The binder, a nanobody, covered a mixed surface on a DUF2203 domain-containing protein from Caldivirga. Helices supplied a largely nonpolar stretch of tyrosine, leucine, isoleucine and methionine, while strands and loops set further hydrophobic side chains among histidines, other polar residues and an arginine.

Target sequence: MGRRRRRRTFTVDEANTVINEIRPILGGLMEAYRSGNLATIHEQSMWLIKLSRRLGFMINTRLGIVHFPTLYRGSYRVVLCYRYGEPRVMYWHWIDSHIRMRIRDVKLFGPSGGIKNEEAS

Starting binder sequence: EVQLVESGGGVVQPGGSLRLSCAASGSTISTLDLYWYRQAAGIERELIATIQVGRSPRYVDSVKGRFTISRDNSENTMYLQMNSLRAEDTGLYYCAAVEYLPDDQERYWGQGTLVTVSS

Co-folded model of the target and the binder:
Amino acid sequence: MGRRRRRRTFTVDEANTVINEIRPILGGLMEAYRSGNLATIHEQSMWLIKLSRRLGFMINTRLGIVHFPTLYRGSYRVVLCYRYGEPRVMYWHWIDSHIRMRIRDVKLFGPSGGIKNEEAS
Amino acid sequence: EVQLVESGGGVVQPGGSLRLSCAASGSTISTLDLYWYRQAAGIERELIATIQVGRSPRYVDSVKGRFTISRDNSENTMYLQMNSLRAEDTGLYYCAAVEYLPDDQERYWGQGTLVTVSS
């Protein structure tokens, strides 16, 4: 059911651009949860949620998990996956799967899903 | 969709007590991270207390020892017990909840209930 899901897709480079921007805030938020700093929890979680809605990615602010919708081999049922602490976006998975797969070729994700026109014969 | 309704606000003398309620519908409260905010006239909302799934309650320093957040899963209701009330506690009190979805989250707000501490 995922109500009102965003339809924007991300390349790996676009996802990493977002991660580079939000990583310090996400780190501060993870620390605020541990220490009980309620002002920081409120401020940084609301900022991240607003950004996620504006840019079209999904976020679990308590766990530091970020998902970027993408297109892979004709399917929109795929997300790029970042967990706080990872150096960059390195994993993807099917929306309905717990199993994360390593990104082997960044060109397979994004607007074309890695599908190129075949040379006709 | 989660809906939240606050109640229990009113006028109370300094040193008095009030218990605020936040009744939830549309989801079970045991799966939600729960928050109390307050807003005094002319300032932004302040997060004052939270009870998150699997964590102990947390409070800002200004209410520690005076306010207690709790929940009753059988009534699907969160509470804020406010003791030793002071004039600076006057304001509009909101509950909020966060529902975690497999790949996202949603935040819900109540309408607010007014607490006035005056002699």
């Amino acid at each position: 059911m995922g109500r009102r899901r965003r339809r924007r897709t991300f390349t790996v480079d676009e996802a990493n651009t977002v991660i580079n921007e939000i990583r310090p805030i996400l780190g501060g938020l993870m620390e605020a949860y541990r220490s009980g700093n309620l002002a920081t929890i409120h401020e940084q979680s609301m900022w991240l949620i607003k950004l996620s809605r504006r840019l079209g990615f999904m976020i679990n602010t308590r766990l530091g998990i970020v998902h970027f919708p993408t297109l892979y081999r004709g399917s929109y049922r795929v997300v790029l996956c970042y967990r706080y602490g990872e150096p960059r976006v390195m994993y993807w998975h099917w929306i309905d799967s717990h199993i994360r797969m390593r990104i082997r070729d960044v060109k397979l994700f994004g607007p074309s899903g890695g599908i190129k026109n075949e040379e006709a014969s | 969709e989660v809906q939240l309704v606050e109640s229990g606000g009113g006028v109370v003398q300094p040193g008095g007590s009030l218990r605020l309620s936040c009744a939830a519908s549309g989801s079970t409260i045991s799966t939600l991270d729960l928050y109390w905010y307050r807003q005094a006239a002319g300032i932004e909302r302040e997060l004052i207390a939270t009870i998150q799934v699997g964590r102990s309650p947390r409070y800002v320093d200004s209410v520690k020892g005076r306010f207690t957040i709790s929940r009753d899963n059988s009534e699907n209701t969160m509470y804020l017990q406010m003791n030793s009330l002071r004039a600076e506690d006057t304001g509009l009190y909101y509950c909020a909840a966060v529902e975690y979805l497999p790949d996202d989250q949603e935040r819900y707000w109540g309408q607010g209930t007014l607490v006035t501490v005056s002699s």

On the target, the site comprised Y33, L38, I41, H42, S45, M46 and I49 in helices; M58, I59, N60, H67, V79 and H93 in strands; and G36, T61, R62 and I95 in loops. Residues were numbered sequentially along each chain, not by an antibody scheme. All structures, and all gains, losses and ties, were computational estimates rather than measurements.

## Design 1: Y59V

Y59V, in CDR2, was predicted to weaken binding to the target. Neither this variant nor the start could be placed reliably on the target, so contacts offered no explanation. The start remained the working design.

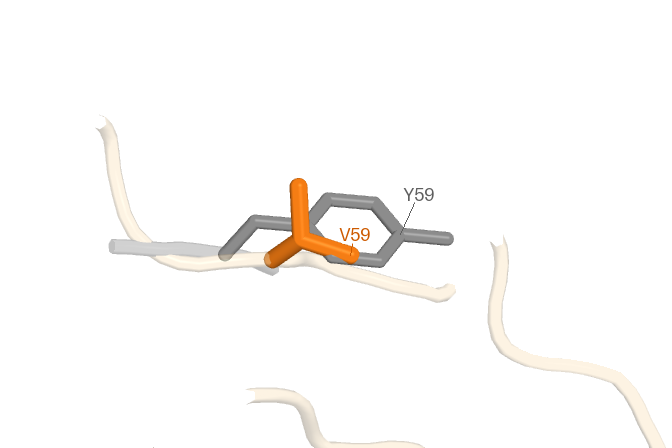
Y59V, with the old binder laid onto the new pose, the old side chain gray and the new one orange; target residues, blue in close-ups, were too distant to draw. Throughout, dashed lines are the polar contacts of just the one model drawn; the description keeps to bonds found in a majority of the models.

## Design 2: R58S and D104G

The variant with R58S in CDR2 and D104G in CDR3 was scored against the working design, and its predicted binding was judged better. A credible pose emerged, with binder S58 grazing target G36 and L38, and binder G104 grazing target M58 and I59. Removing charged side chains near these mostly nonpolar residues may have eased the approach, though neither mutation was tested alone. Both were carried forward.

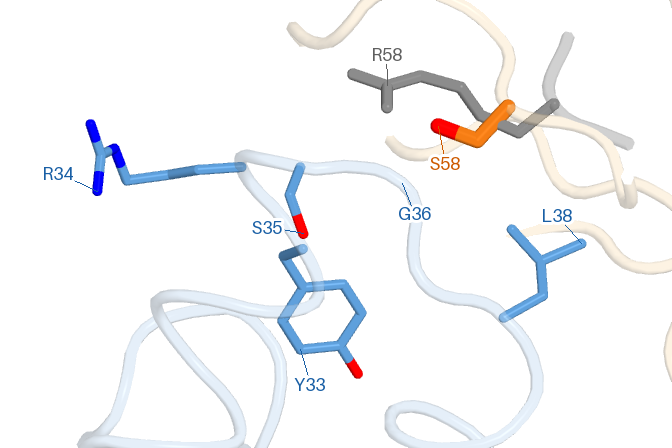
R58S, shown with target Y33, R34, S35, G36 and L38.

## Design 3: Y100G and D103Y

Per the model, Y100G with D103Y probably lowered affinity sharply. Binder Y100 had rested against target N60 and R62, while binder D103 had only brushed target M58 and I95. The variant had no dependable pose. Losing the ring at position 100 and loosening CDR3 with glycine could have been responsible, but so could the new tyrosine.

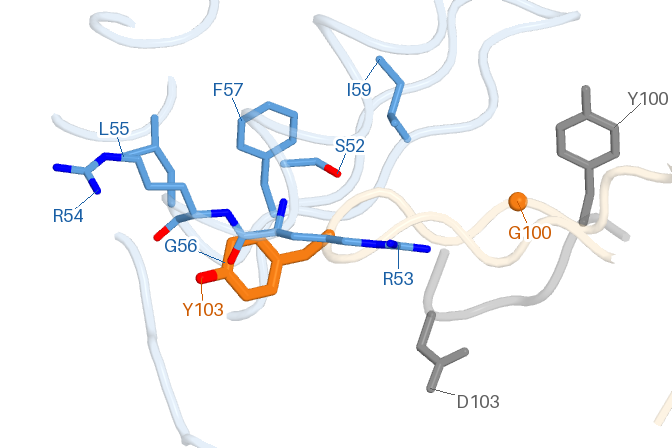
D103Y and Y100G, laid onto the earlier design's pose, with target S52 through F57 and I59.

## Design 4: T50Q

Against the target, the T50Q form was computed to perform far worse than the working design. Binder T50, in CDR2, had lightly touched target L38, and with glutamine the binder could no longer be placed reliably. The longer polar side chain may have fitted poorly beside that leucine.

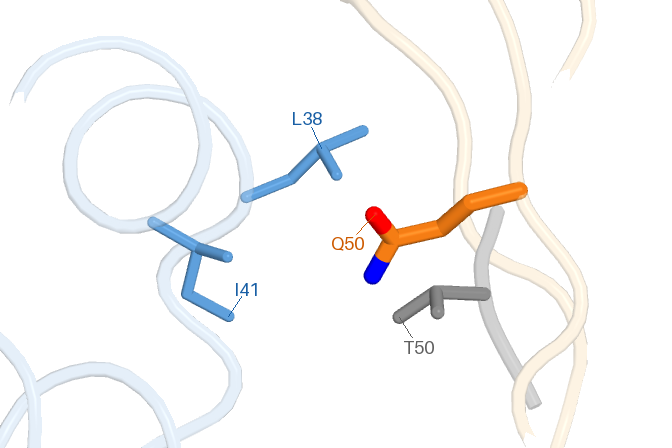
T50Q, shown with target L38 and I41.

## Design 5: D103L

D103L, compared with the working design, was predicted to enhance affinity greatly. Where aspartate had skimmed target M58 and I95, leucine nestled against M58, H67, V79 and I95, and its backbone hydrogen-bonded to H67. This largely hydrophobic patch probably suited leucine better than a carboxylate, which is costly to remove from water. Elsewhere, binder Q105 gained packing with target T61, and binder Q52 lost its packing with target R62. D103L joined the working design.

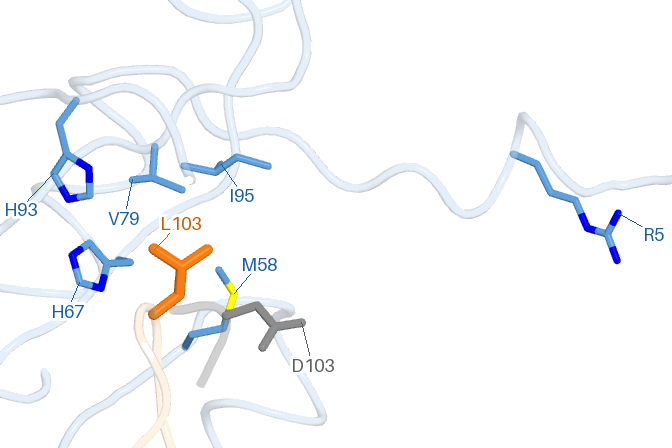
D103L, shown with target R5, M58, H67, V79, H93 and I95.

## Design 6: P102V

Scoring P102V suggested essentially unchanged binding in the model. The CDR3 proline had made glancing contact with target H67, and valine added only a light touch on target I95. Binder L103 lost its backbone hydrogen bond to H67 without evident cost, hinting that its packing mattered more. Proline stayed.

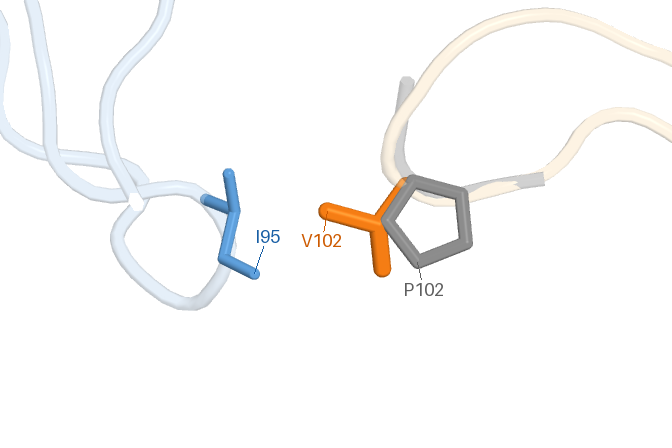
P102V, shown with target I95.

## Design 7: D33N

D33N, in CDR1, was predicted to weaken binding severely. Binder D33 had lain against target R62 in a salt bridge, whereas asparagine scarcely reached it. The pose shifted, removing the packing of binder Q52 and Q105 against target Y33 and I49, respectively, and a salt bridge from binder E106 to target R53. Since asparagine is similar in size but neutral, the charge had probably anchored the pose.

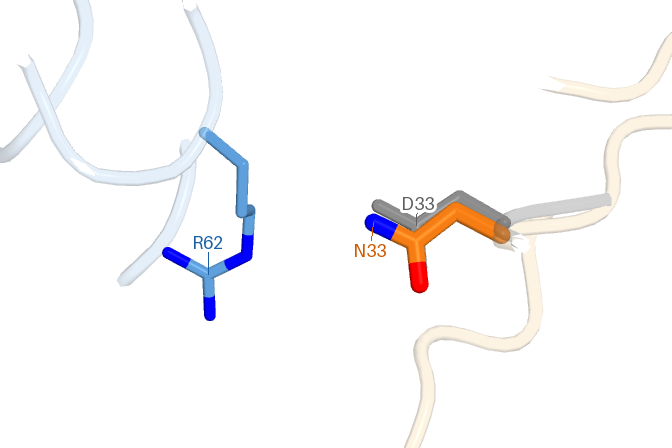
D33N, shown with target R62.

## Design 8: Q52F

The Q52F variant was weighed against the working design, and its modelled binding was judged better. The CDR2 glutamine had leaned on target Y33, while phenylalanine engaged both Y33 and R62. An aromatic ring offers a broad face to tyrosine and arginine alike, which plausibly outweighed the loss of the salt bridge between binder E106 and target R53. Q52F was kept.

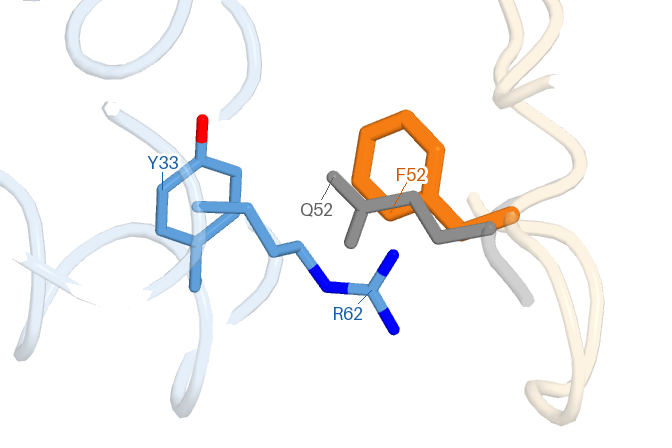
Q52F, shown with target Y33 and R62.

## Design 9: V53D

According to the model, V53D probably did not alter affinity appreciably. Binder V53, in CDR2, had hydrogen-bonded to target R62 through its backbone, while aspartate made only marginal contact and no salt bridge. Simply adding an acid near that arginine seemed insufficient, and valine stayed.

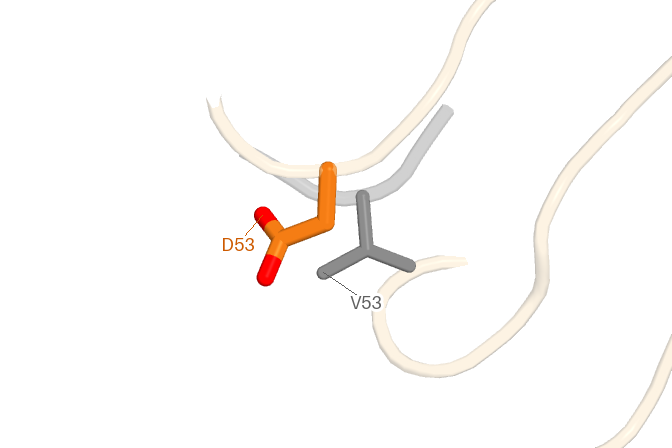
V53D, with no target residue near enough to draw.

## Design 10: Y59V

The Y59V form, now made in the current working design, was computed to perform worse than that design. Tyrosine and valine each just grazed target L38. Binder T50, which by now sat against L38, lost that packing, while binder F52 gained packing with target I41. The tyrosine may have supported the arrangement of CDR2, since its direct contact did not explain the decline.

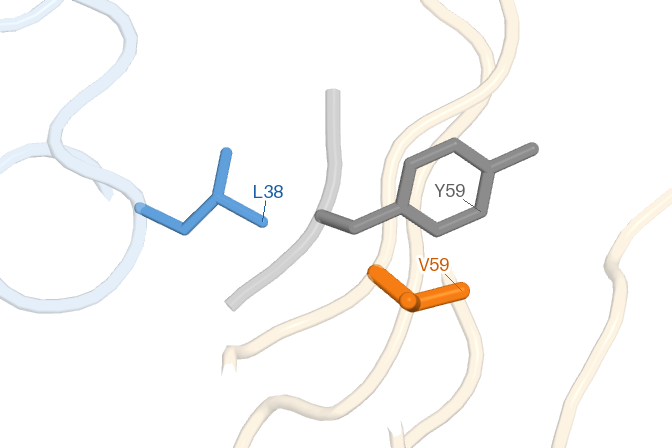
Y59V, shown with target L38.

## Design 11: D33W

D33W, relative to the working design, was predicted to reduce affinity greatly. Tryptophan lay against target R62 but could not form the salt bridge. Packing was also lost between binder T50 and target L38, and between binder Q105 and target I49. Together with D33N, this pointed to a need for negative charge that bulk could not meet.

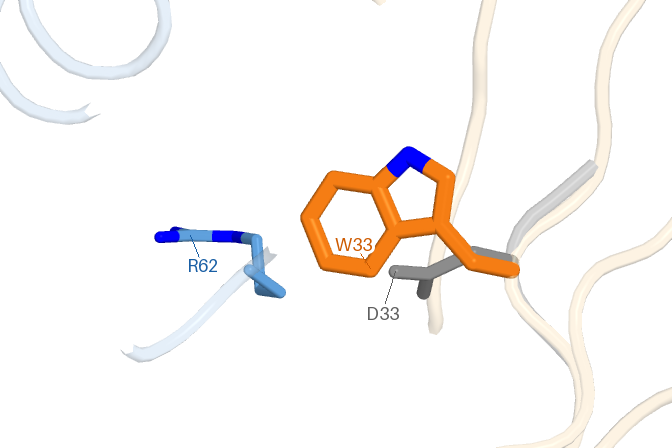
D33W, shown with target R62.

## Design 12: L103Q

Scoring L103Q suggested much poorer predicted binding. Glutamine still pressed against target M58, V79 and I95, and it hydrogen-bonded to H67 and the backbone of I95. However, leucine's packing and backbone bond with H67 were gone, and binder Q105 no longer rested on target I49. The new bonds probably failed to repay the cost of burying an amide in a hydrophobic patch.

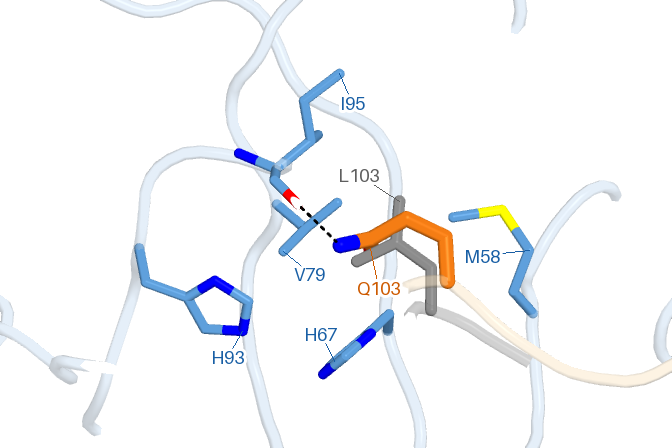
L103Q, shown with target M58, H67, V79, H93 and I95.

## Design 13: L103K and G104D

L103K with G104D weakened computed binding drastically. Binder L103 had occupied the hydrophobic patch, with G104 skirting target M58, I59 and N60, and the variant had no trustworthy pose. Charge seemed ill suited to this part of CDR3, consistent with designs 2 and 5, although the two effects could not be separated.

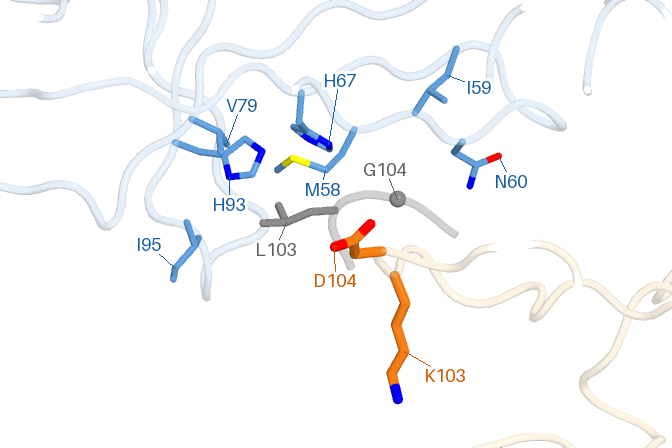
L103K and G104D, laid onto the earlier design's pose, with target M58, I59, N60, H67, V79, H93 and I95.

## Design 14: R55M and Q105D

The variant with R55M and Q105D was compared with the working design, and its predicted binding was judged far worse. Binder R55 had held a positive charge near target R62, and methionine only brushed target Y33 and R62. Binder D105 retained glutamine's hydrogen bonding to target T61 and its backbone. It exchanged packing against target I49 and T61 for packing against N60 and a backbone-to-backbone bond with I59. The shorter, charged side chain may have covered this surface poorly, but neither mutation was isolated.

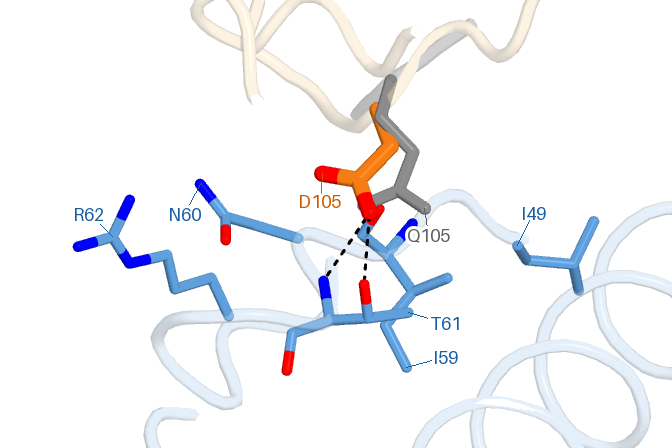
Q105D, shown with target I49, I59, N60, T61 and R62.

## Design 15: D33P and L103A

Per the model, D33P with L103A probably lowered affinity steeply. The pair removed both the acid that bridged to target R62 and most of the side chain covering target M58, H67, V79 and I95. No reliable pose remained, and either loss might have sufficed.

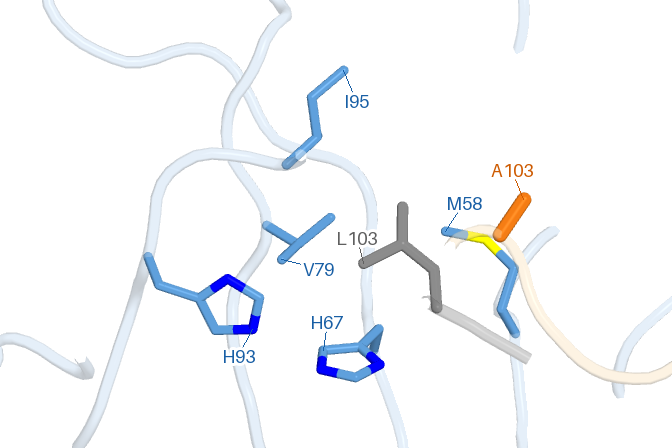
L103A, laid onto the earlier design's pose, with target M58, H67, V79, H93 and I95.

## Design 16: F52E

Against the target, the F52E form was predicted to perform far worse than the working design. Phenylalanine's packing against target Y33 and R62 dwindled to a faint touch on Y33, and binder Q105 lost its packing with target I49. Despite the nearby arginine, this position appeared to favor a ring over an acid.

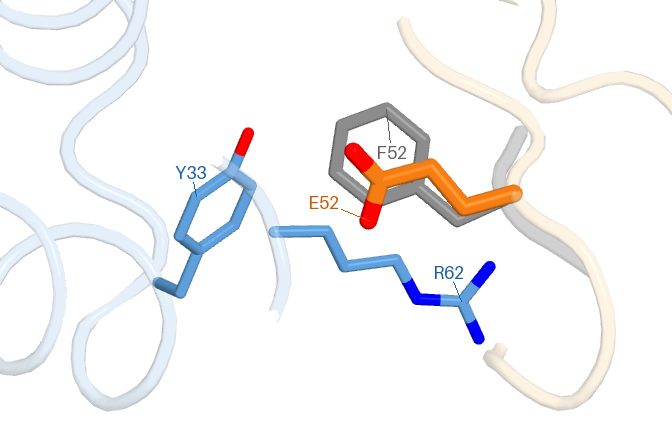
F52E, shown with target Y33 and R62.

## Design 17: R55Q

R55Q, compared with the working design, was predicted to preserve affinity. Glutamine replaced the like-charge approach to target R62 with a hydrogen bond. That looked favorable, and the contacts did not explain why no gain followed. Arginine stayed.

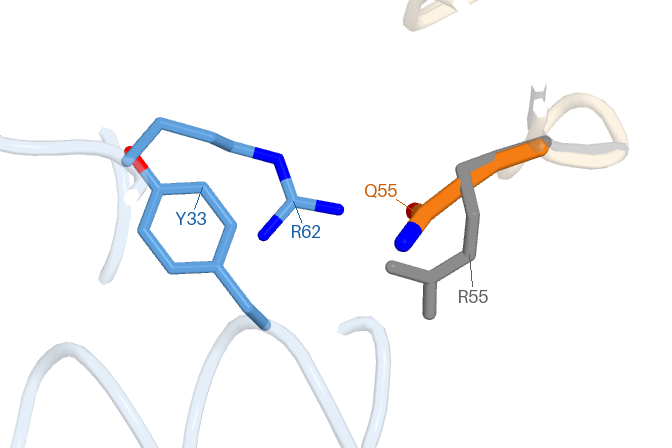
R55Q, shown with target Y33 and R62.

## The final design

Design 8, carrying Q52F, R58S, D103L and D104G, was the best overall and was predicted to bind far better than the start, with a confidently modelled interface.

Final binder sequence: EVQLVESGGGVVQPGGSLRLSCAASGSTISTLDLYWYRQAAGIERELIATIFVGRSPSYVDSVKGRFTISRDNSENTMYLQMNSLRAEDTGLYYCAAVEYLPLGQERYWGQGTLVTVSS

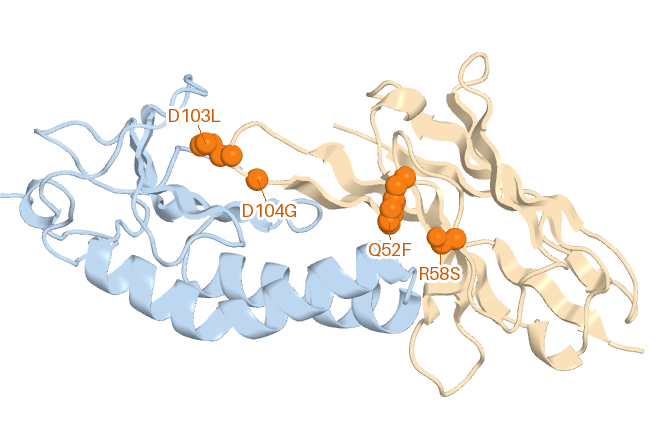
The whole final complex, with the target pale blue, the binder pale orange and the side chains that differ from the start as orange spheres.

## What the predictions favored

The clearest preferences were for aspartate at binder position 33 to pair with target R62, an aromatic ring at 52 against target Y33 and R62, and leucine at 103 on target M58, H67, V79 and I95. Near target L38, the binder fared better with a compact threonine at 50 and tyrosine at 59.

Binder S58, G104, Y100 (against target N60 and R62) and Q105 (against target I49 and T61) had support only from paired mutations. Other contacts went untested: binder Y37, L47 and V60 across target L38 and H42, and binder R107 on target M46. Binder positions 53, 55 and 102 each tolerated a substitution.

The predictions argued against neutralizing position 33, a longer polar side chain at 50, an acid at 52, and polar or charged residues at 103, even where new hydrogen bonds formed.